Student: The target is an HTH HARE-type domain-containing protein from Bacteroidales, possibly just one domain of it.

Its sequence is: MKIEEAIVYVMVKRNGGMTTDQIADAINRQGLHQRKDGQPVTSKQVYATICRFPEMFTKEAGRIMLMI

The starting minibinder, of 85 residues, is: SRKEKIELVRVLFDDFLRVAEEKGGDVEDPEVLDAYGDAMEVFHDLLEQPSEAVRELAEEMLSRLAEKGYLSIVESLEVIIRRNQ

Modelled complex:
């Protein structure tokens, strides 16, 4: 699935949000997103994606929260 | 310091634009996302303590993105900036 979809998927189970490191680790452990180069998703890439979808995500006290 | 973070964002954002150009404007490329994420982590910290210098930096970033035609990034960045005012 797309990175932004994978982020939502791992976050809907968590009350209180997640850090980008926790999100990246969960996506990679569950194999939810495949990069073209076959490398694991990084926390930086998660953060960049969060910033690209501000209608879906917000940052509070170092944690990423779902807007929905 | 705030001045050091502003300069760091300028360096990181310049690197992001350079990488994006190298990738033919593919802003979804993993290396482009990495560079953007690096810049935005520091920029987000600056937005928590807004100042005229941070506003000038934000305008510079938006102008450069618009110049390159990265309009979806302009739109998302504008939302983030407004949310933190």
């Amino acid at each position: 699935m797309k990175i932004e979809e994978a982020i939502v998927y791992v976050m809907v189970k968590r009350n209180g949000g997640m850090t980008t490191d926790q999100i990246a680790d969960a996506i990679n452990r569950q194999g939810l997103h495949q990069r073209k180069d076959g490398q694991p998703v990084t926390s930086k890439q998660v953060y960049a994606t969060i910033c690209r979808f501000p209608e879906m995500f917000t940052k509070e006290a170092g944690r990423i929260m779902l807007m929905i | 310091s705030r001045k050091e973070k502003i300069e760091l964002v300028r360096v990181l954002f310049d690197d992001f634009l350079r990488v994006a150009e190298e990738k033919g404007g593919d802003v979804e490329d993993p290396e482009v996302l990495d560079a953007y994420g690096d810049a935005m982590e520091v920029f987000h910290d600056l937005l928590e303590q807004p100042s005229e210098a941070v506003r000038e930096l934000a305008e510079e970033m938006l102008s450069r993105l618009a110049e390159k035609g990265y309009l979806s990034i302009v739109e998302s960045l504008e939302v983030i900036i407004r949310r933190n005012q």

What is the site like?

Tutor: The target offers a helix carrying Lys44, Gln45, Tyr47, Ala48, Cys51 and Arg52, flanked by loops with Arg35 and Pro54. The binder faces it with helices 2 and 4. All structures and outcomes here are computed, not measured.

Student: Each variant builds on the best design so far. What does I80M do, in binder helix 4?

Tutor: Ile80 rests against target Cys51. Predicted affinity is essentially unchanged. Methionine, also hydrophobic, keeps that contact, though binder Met40 and His44 lose their packing against target Tyr47. Isoleucine stays.

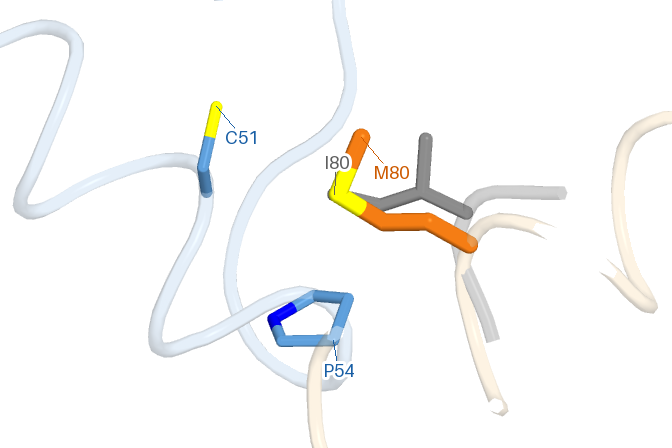
I80M beside target Cys51 and Pro54, with the old side chain gray, the new one orange and target residues blue. Throughout, dashed lines are the polar contacts of just the one model drawn; the text goes by what most predictions agree on, which may be fewer bonds.

Student: And R83A, further along that helix?

Tutor: Arg83 hydrogen-bonds to the backbone of target Pro54. The variant comes out about level in the prediction and is not kept. Alanine makes no lasting contact, so that bond seems dispensable.

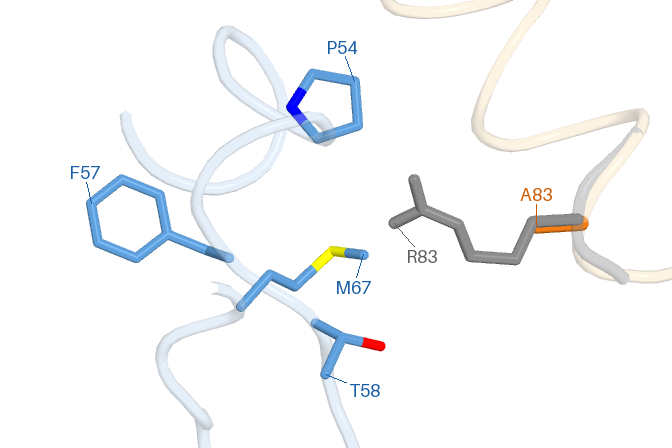
R83A near target Pro54 and Met67.

Student: What about L33R, D38I and H44Q together, in helix 2?

Tutor: Leu33 touches target Gln45 and Ala48, Asp38 forms a salt bridge with target Lys44, and His44 hydrogen-bonds to target Tyr47. Predicted affinity falls sharply, and the binder cannot be placed reliably. Removing an acid and adding arginine near a basic surface may hurt, but the effects cannot be separated.

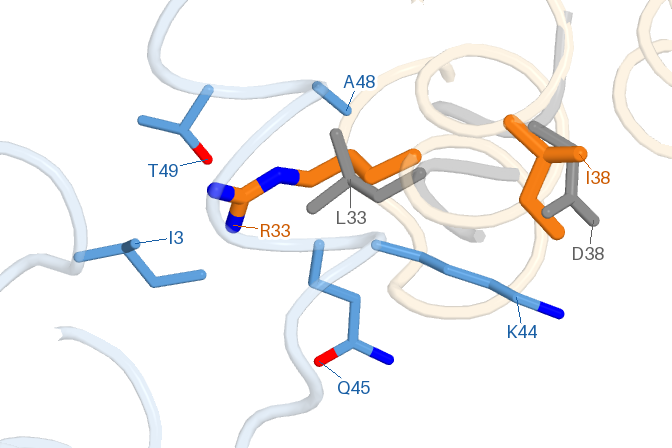
L33R and D38I, laid onto the earlier pose, near target Lys44, Gln45 and Ala48.

Student: How do P30Q, M40W and S72Q fare?

Tutor: In helix 2, Pro30 meets target Arg35 and Gln45, while Met40 lies against target Tyr47 and Cys51. Ser72, in helix 4, hydrogen-bonds to target Arg52. The combination is predicted to impair binding severely, and no dependable arrangement emerges. All three side chains grow, so crowding is plausible.

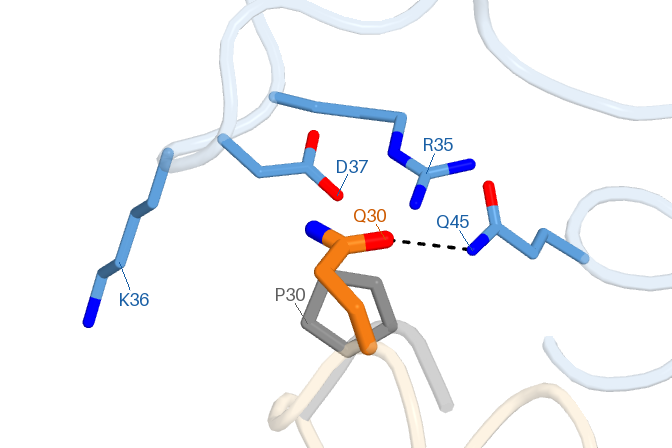
P30Q near target Arg35 and Gln45.

Student: What happens with D34V?

Tutor: Asp34, in helix 2, hydrogen-bonds to target Thr42 and Gln45. This variant comes out behind in the prediction, with its placement uncertain. Valine's side chain cannot form those bonds, which probably explains the loss.

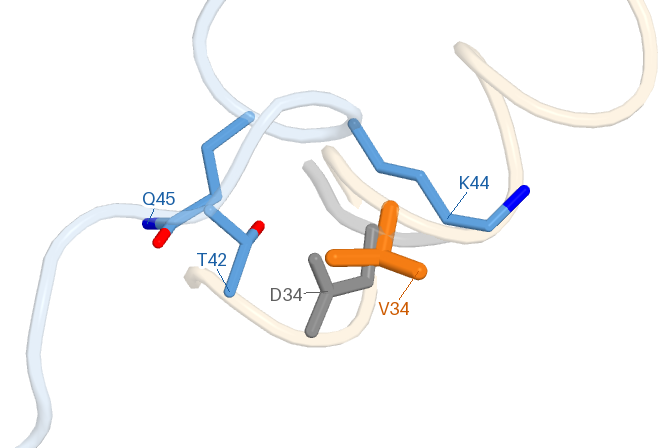
D34V beside target Thr42, Lys44 and Gln45.

Student: And Y36A with D38E and I80S?

Tutor: Tyr36, in helix 2, covers target Ala48 and Arg52, Asp38 pairs with target Lys44, and Ile80 touches target Cys51. Predicted affinity falls. Ala36 only grazes target Ala48, Glu38 meets the lysine without a salt bridge, and Ser80 has no stable partner. Lost hydrophobic packing is a likely cause, though no substitution is isolated.

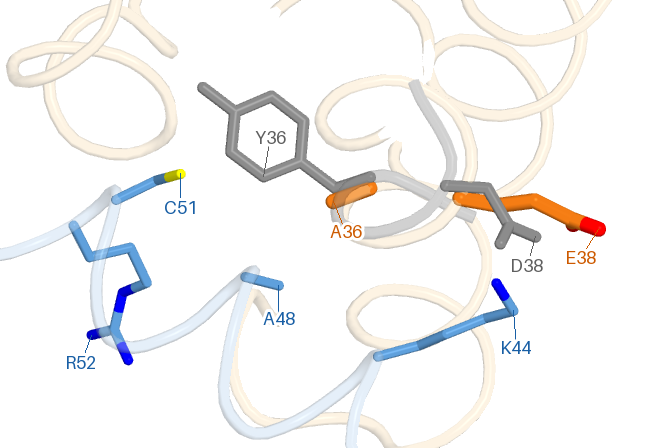
Y36A and D38E near target Lys44, Ala48 and Arg52.

Student: What of G37F, S76D and I80L?

Tutor: Gly37, in helix 2, skims target Lys44, Tyr47 and Ala48. In helix 4, Ser76 sits against target Arg52 and Pro54, and Ile80 against target Cys51. The prediction puts this variant far behind, without a trustworthy pose. Phenylalanine may not fit where the helices approach closely, but the other substitutions could contribute.

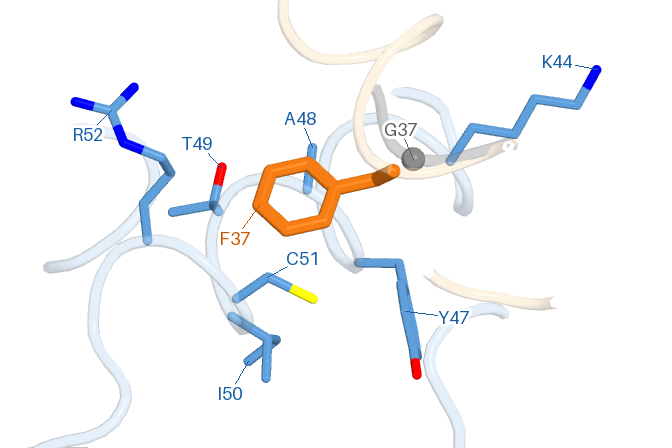
G37F, laid onto the earlier pose, by target Lys44, Tyr47 and Ala48.

Student: What does M40Y do alone?

Tutor: Met40 nestles against target Tyr47 and Cys51. Predicted affinity falls steeply, and the binding geometry becomes unclear. A rigid ring may be too bulky where flexible methionine fits, consistent with the tryptophan-containing variant.

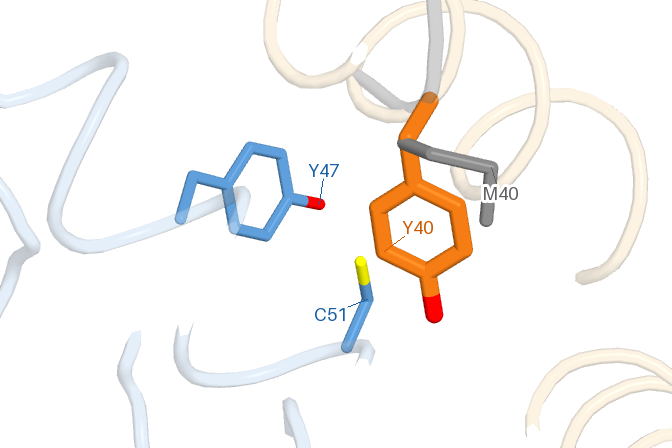
M40Y beside target Tyr47 and Cys51.

Student: And S76F?

Tutor: Ser76 contacts target Arg52 and Pro54. The substitution is predicted to impair binding greatly, leaving no reliable pose. Space here is probably tight, which could also count against the earlier aspartate.

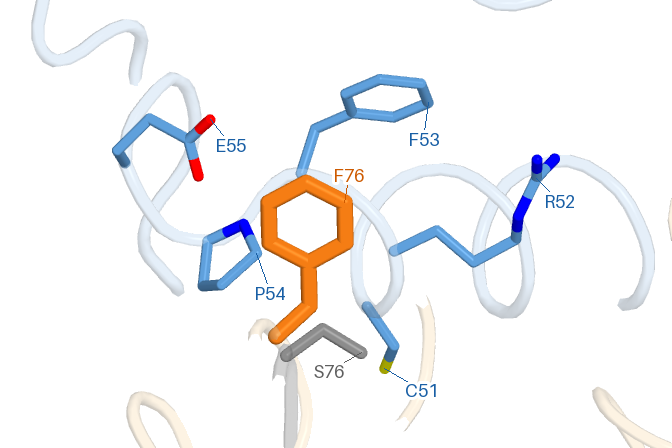
S76F near target Arg52 and Pro54.

Student: How does R83H fare?

Tutor: Arg83 bonds to the backbone at target Pro54. Predicted affinity falls. Histidine only brushes that proline, but alanine loses the bond without penalty, so the contacts do not explain this.

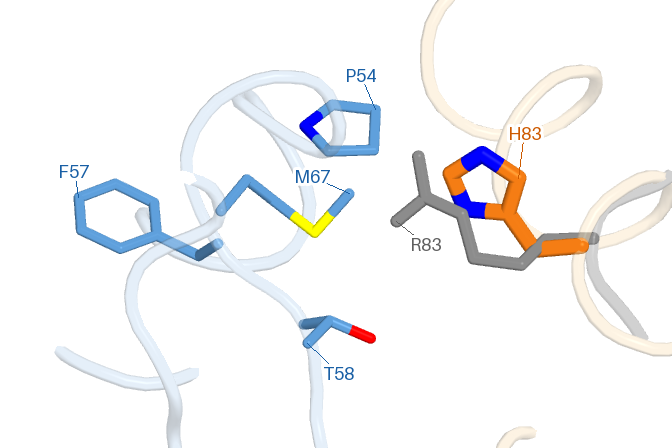
R83H near target Pro54 and Met67.

Student: What about E31Q?

Tutor: Glu31, early in helix 2, has no consistent target contact. Predicted affinity rises sharply, making this the best design so far. Gln31 merely grazes target Arg35 and Asp37, but binder Asp34 gains a salt bridge to target Arg35 and a hydrogen bond to the backbone of target Gln45. Removing a charge may ease repulsion from target Asp37 and let this end settle.

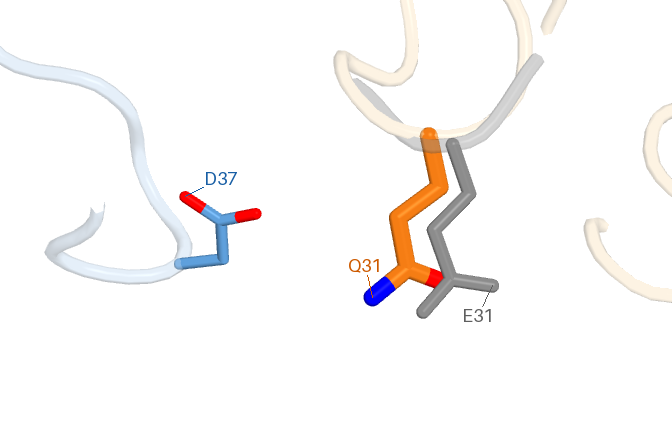
E31Q beside target Asp37.

Student: With E31Q carried forward, what does E41M do?

Tutor: Glu41, in helix 2, leans on target Tyr47. The substitution is predicted to improve binding and is kept. Met41 packs against both target Tyr47 and Lys44, and a nonpolar chain probably suits the ring and the lysine's hydrocarbon stem better.

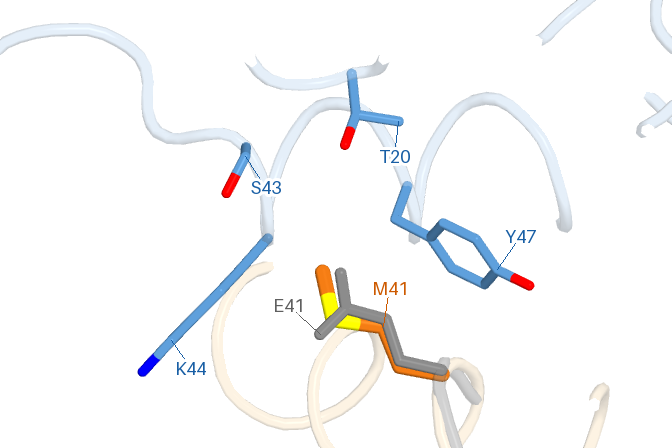
E41M beside target Lys44 and Tyr47.

Student: And adding E28D, L33S and D38E?

Tutor: Glu28, in a binder loop, forms a salt bridge with target Arg52, and Asp38 forms one with target Lys44. Leu33 touches target Gln45 and Ala48. The variant comes out ahead in the prediction, so all three carry forward. Both bridges persist, Ser33 retains the glutamine contact, and binder Val27 gains a backbone hydrogen bond to target Arg52. However, binder Asp34 loses its bond to the backbone of target Gln45, and binder Asp45 its bridge to target Lys59. The fit may improve overall, but no single substitution earns the credit.

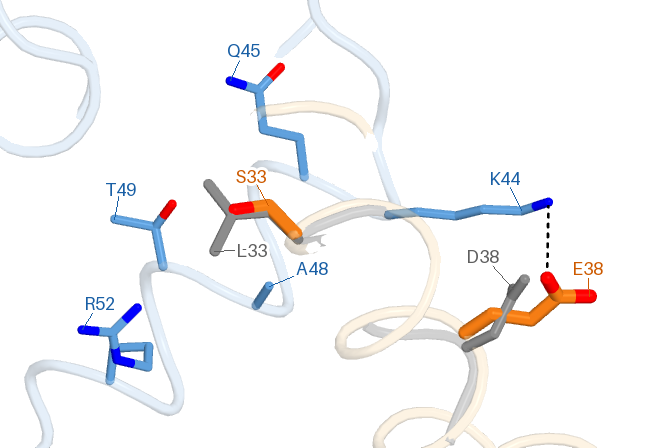
L33S and D38E near target Lys44, Gln45 and Ala48.

Student: What happens with Y36M?

Tutor: Tyr36 lies across target Ala48 and Arg52. Predicted affinity holds roughly steady, and tyrosine stays. Methionine reaches the same partners, suggesting that packing bulk, which alanine lacks, matters more than the ring.

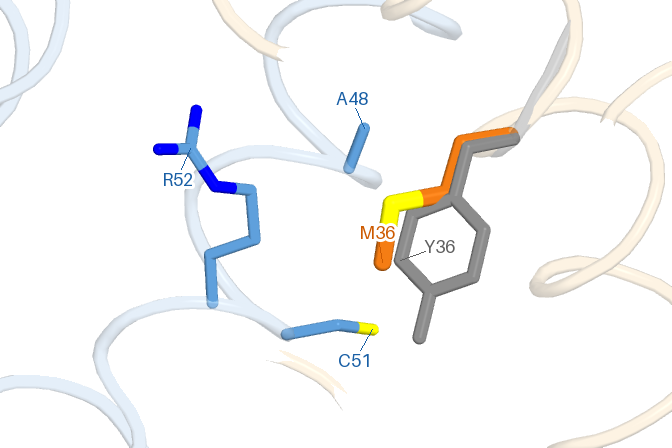
Y36M beside target Ala48 and Arg52.

Student: How does R83H behave in this background?

Tutor: Arg83 now touches target Pro54 and Met67, besides making its hydrogen bond. The prediction shows little difference, and arginine remains. Histidine holds no steady contact, so the interface may now depend little on this edge.

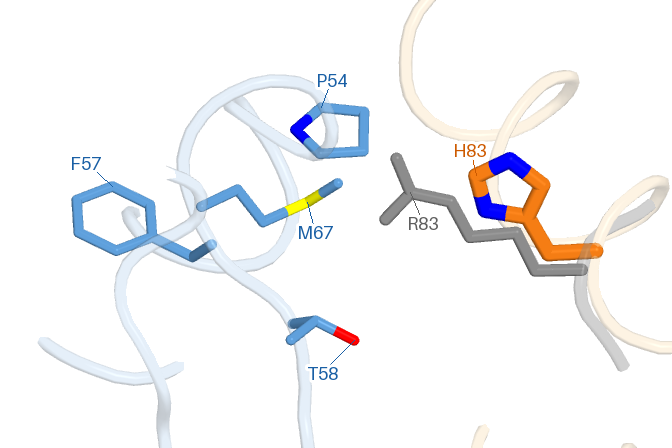
R83H near target Pro54, Phe57 and Met67.

Student: And I73Q?

Tutor: Ile73, in helix 4, lightly touches target Arg52. The substitution is predicted to impair binding. Glutamine still grazes that arginine, but binder Val27 loses its bond to it and binder Tyr36 its packing. Isoleucine may support the surrounding interface indirectly.

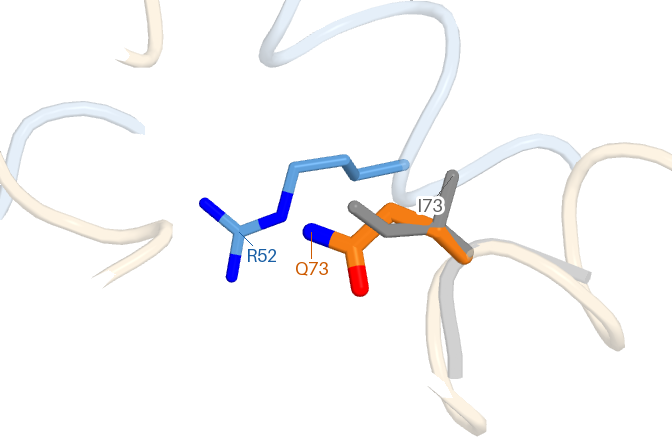
I73Q near target Arg52.

Student: Which design is best overall?

Tutor: The one carrying E28D, E31Q, L33S, D38E and E41M, with a confidently modelled interface and predicted affinity far above the start.

Its sequence is: SRKEKIELVRVLFDDFLRVAEEKGGDVDDPQVSDAYGEAMMVFHDLLEQPSEAVRELAEEMLSRLAEKGYLSIVESLEVIIRRNQ

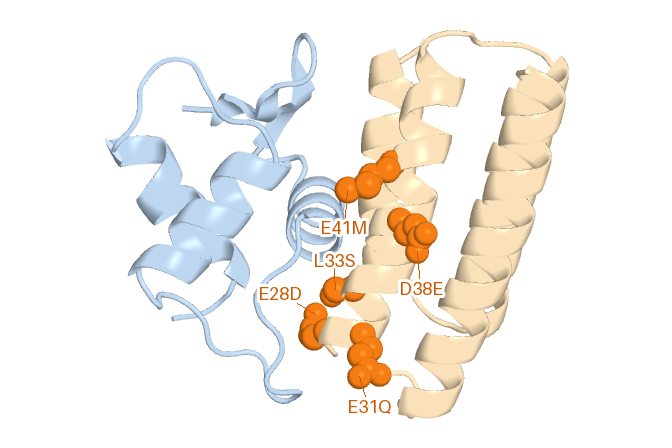
The final complex, with the target pale blue, the binder pale orange and changed side chains as orange spheres.

Student: What does this target want from a binder?

Tutor: The predictions favor acids facing its basic residues: binder Asp34 at target Arg35 and Thr42, Glu38 at target Lys44, Asp28 at target Arg52, and Asp26 and Asp29 at target Lys36. At binder position 31, near target Asp37, they prefer neutral glutamine.

They also favor hydrophobic packing along the target helix, from binder Met40, Met41, tyrosine or methionine at 36, and isoleucine or methionine at 80, with Ile73 apparently in support. Binder position 76, and probably 37, should stay small, while Arg83 seems less essential. They disfavor aromatic bulk at binder positions 40 and 76, valine at 34 and glutamine at 73.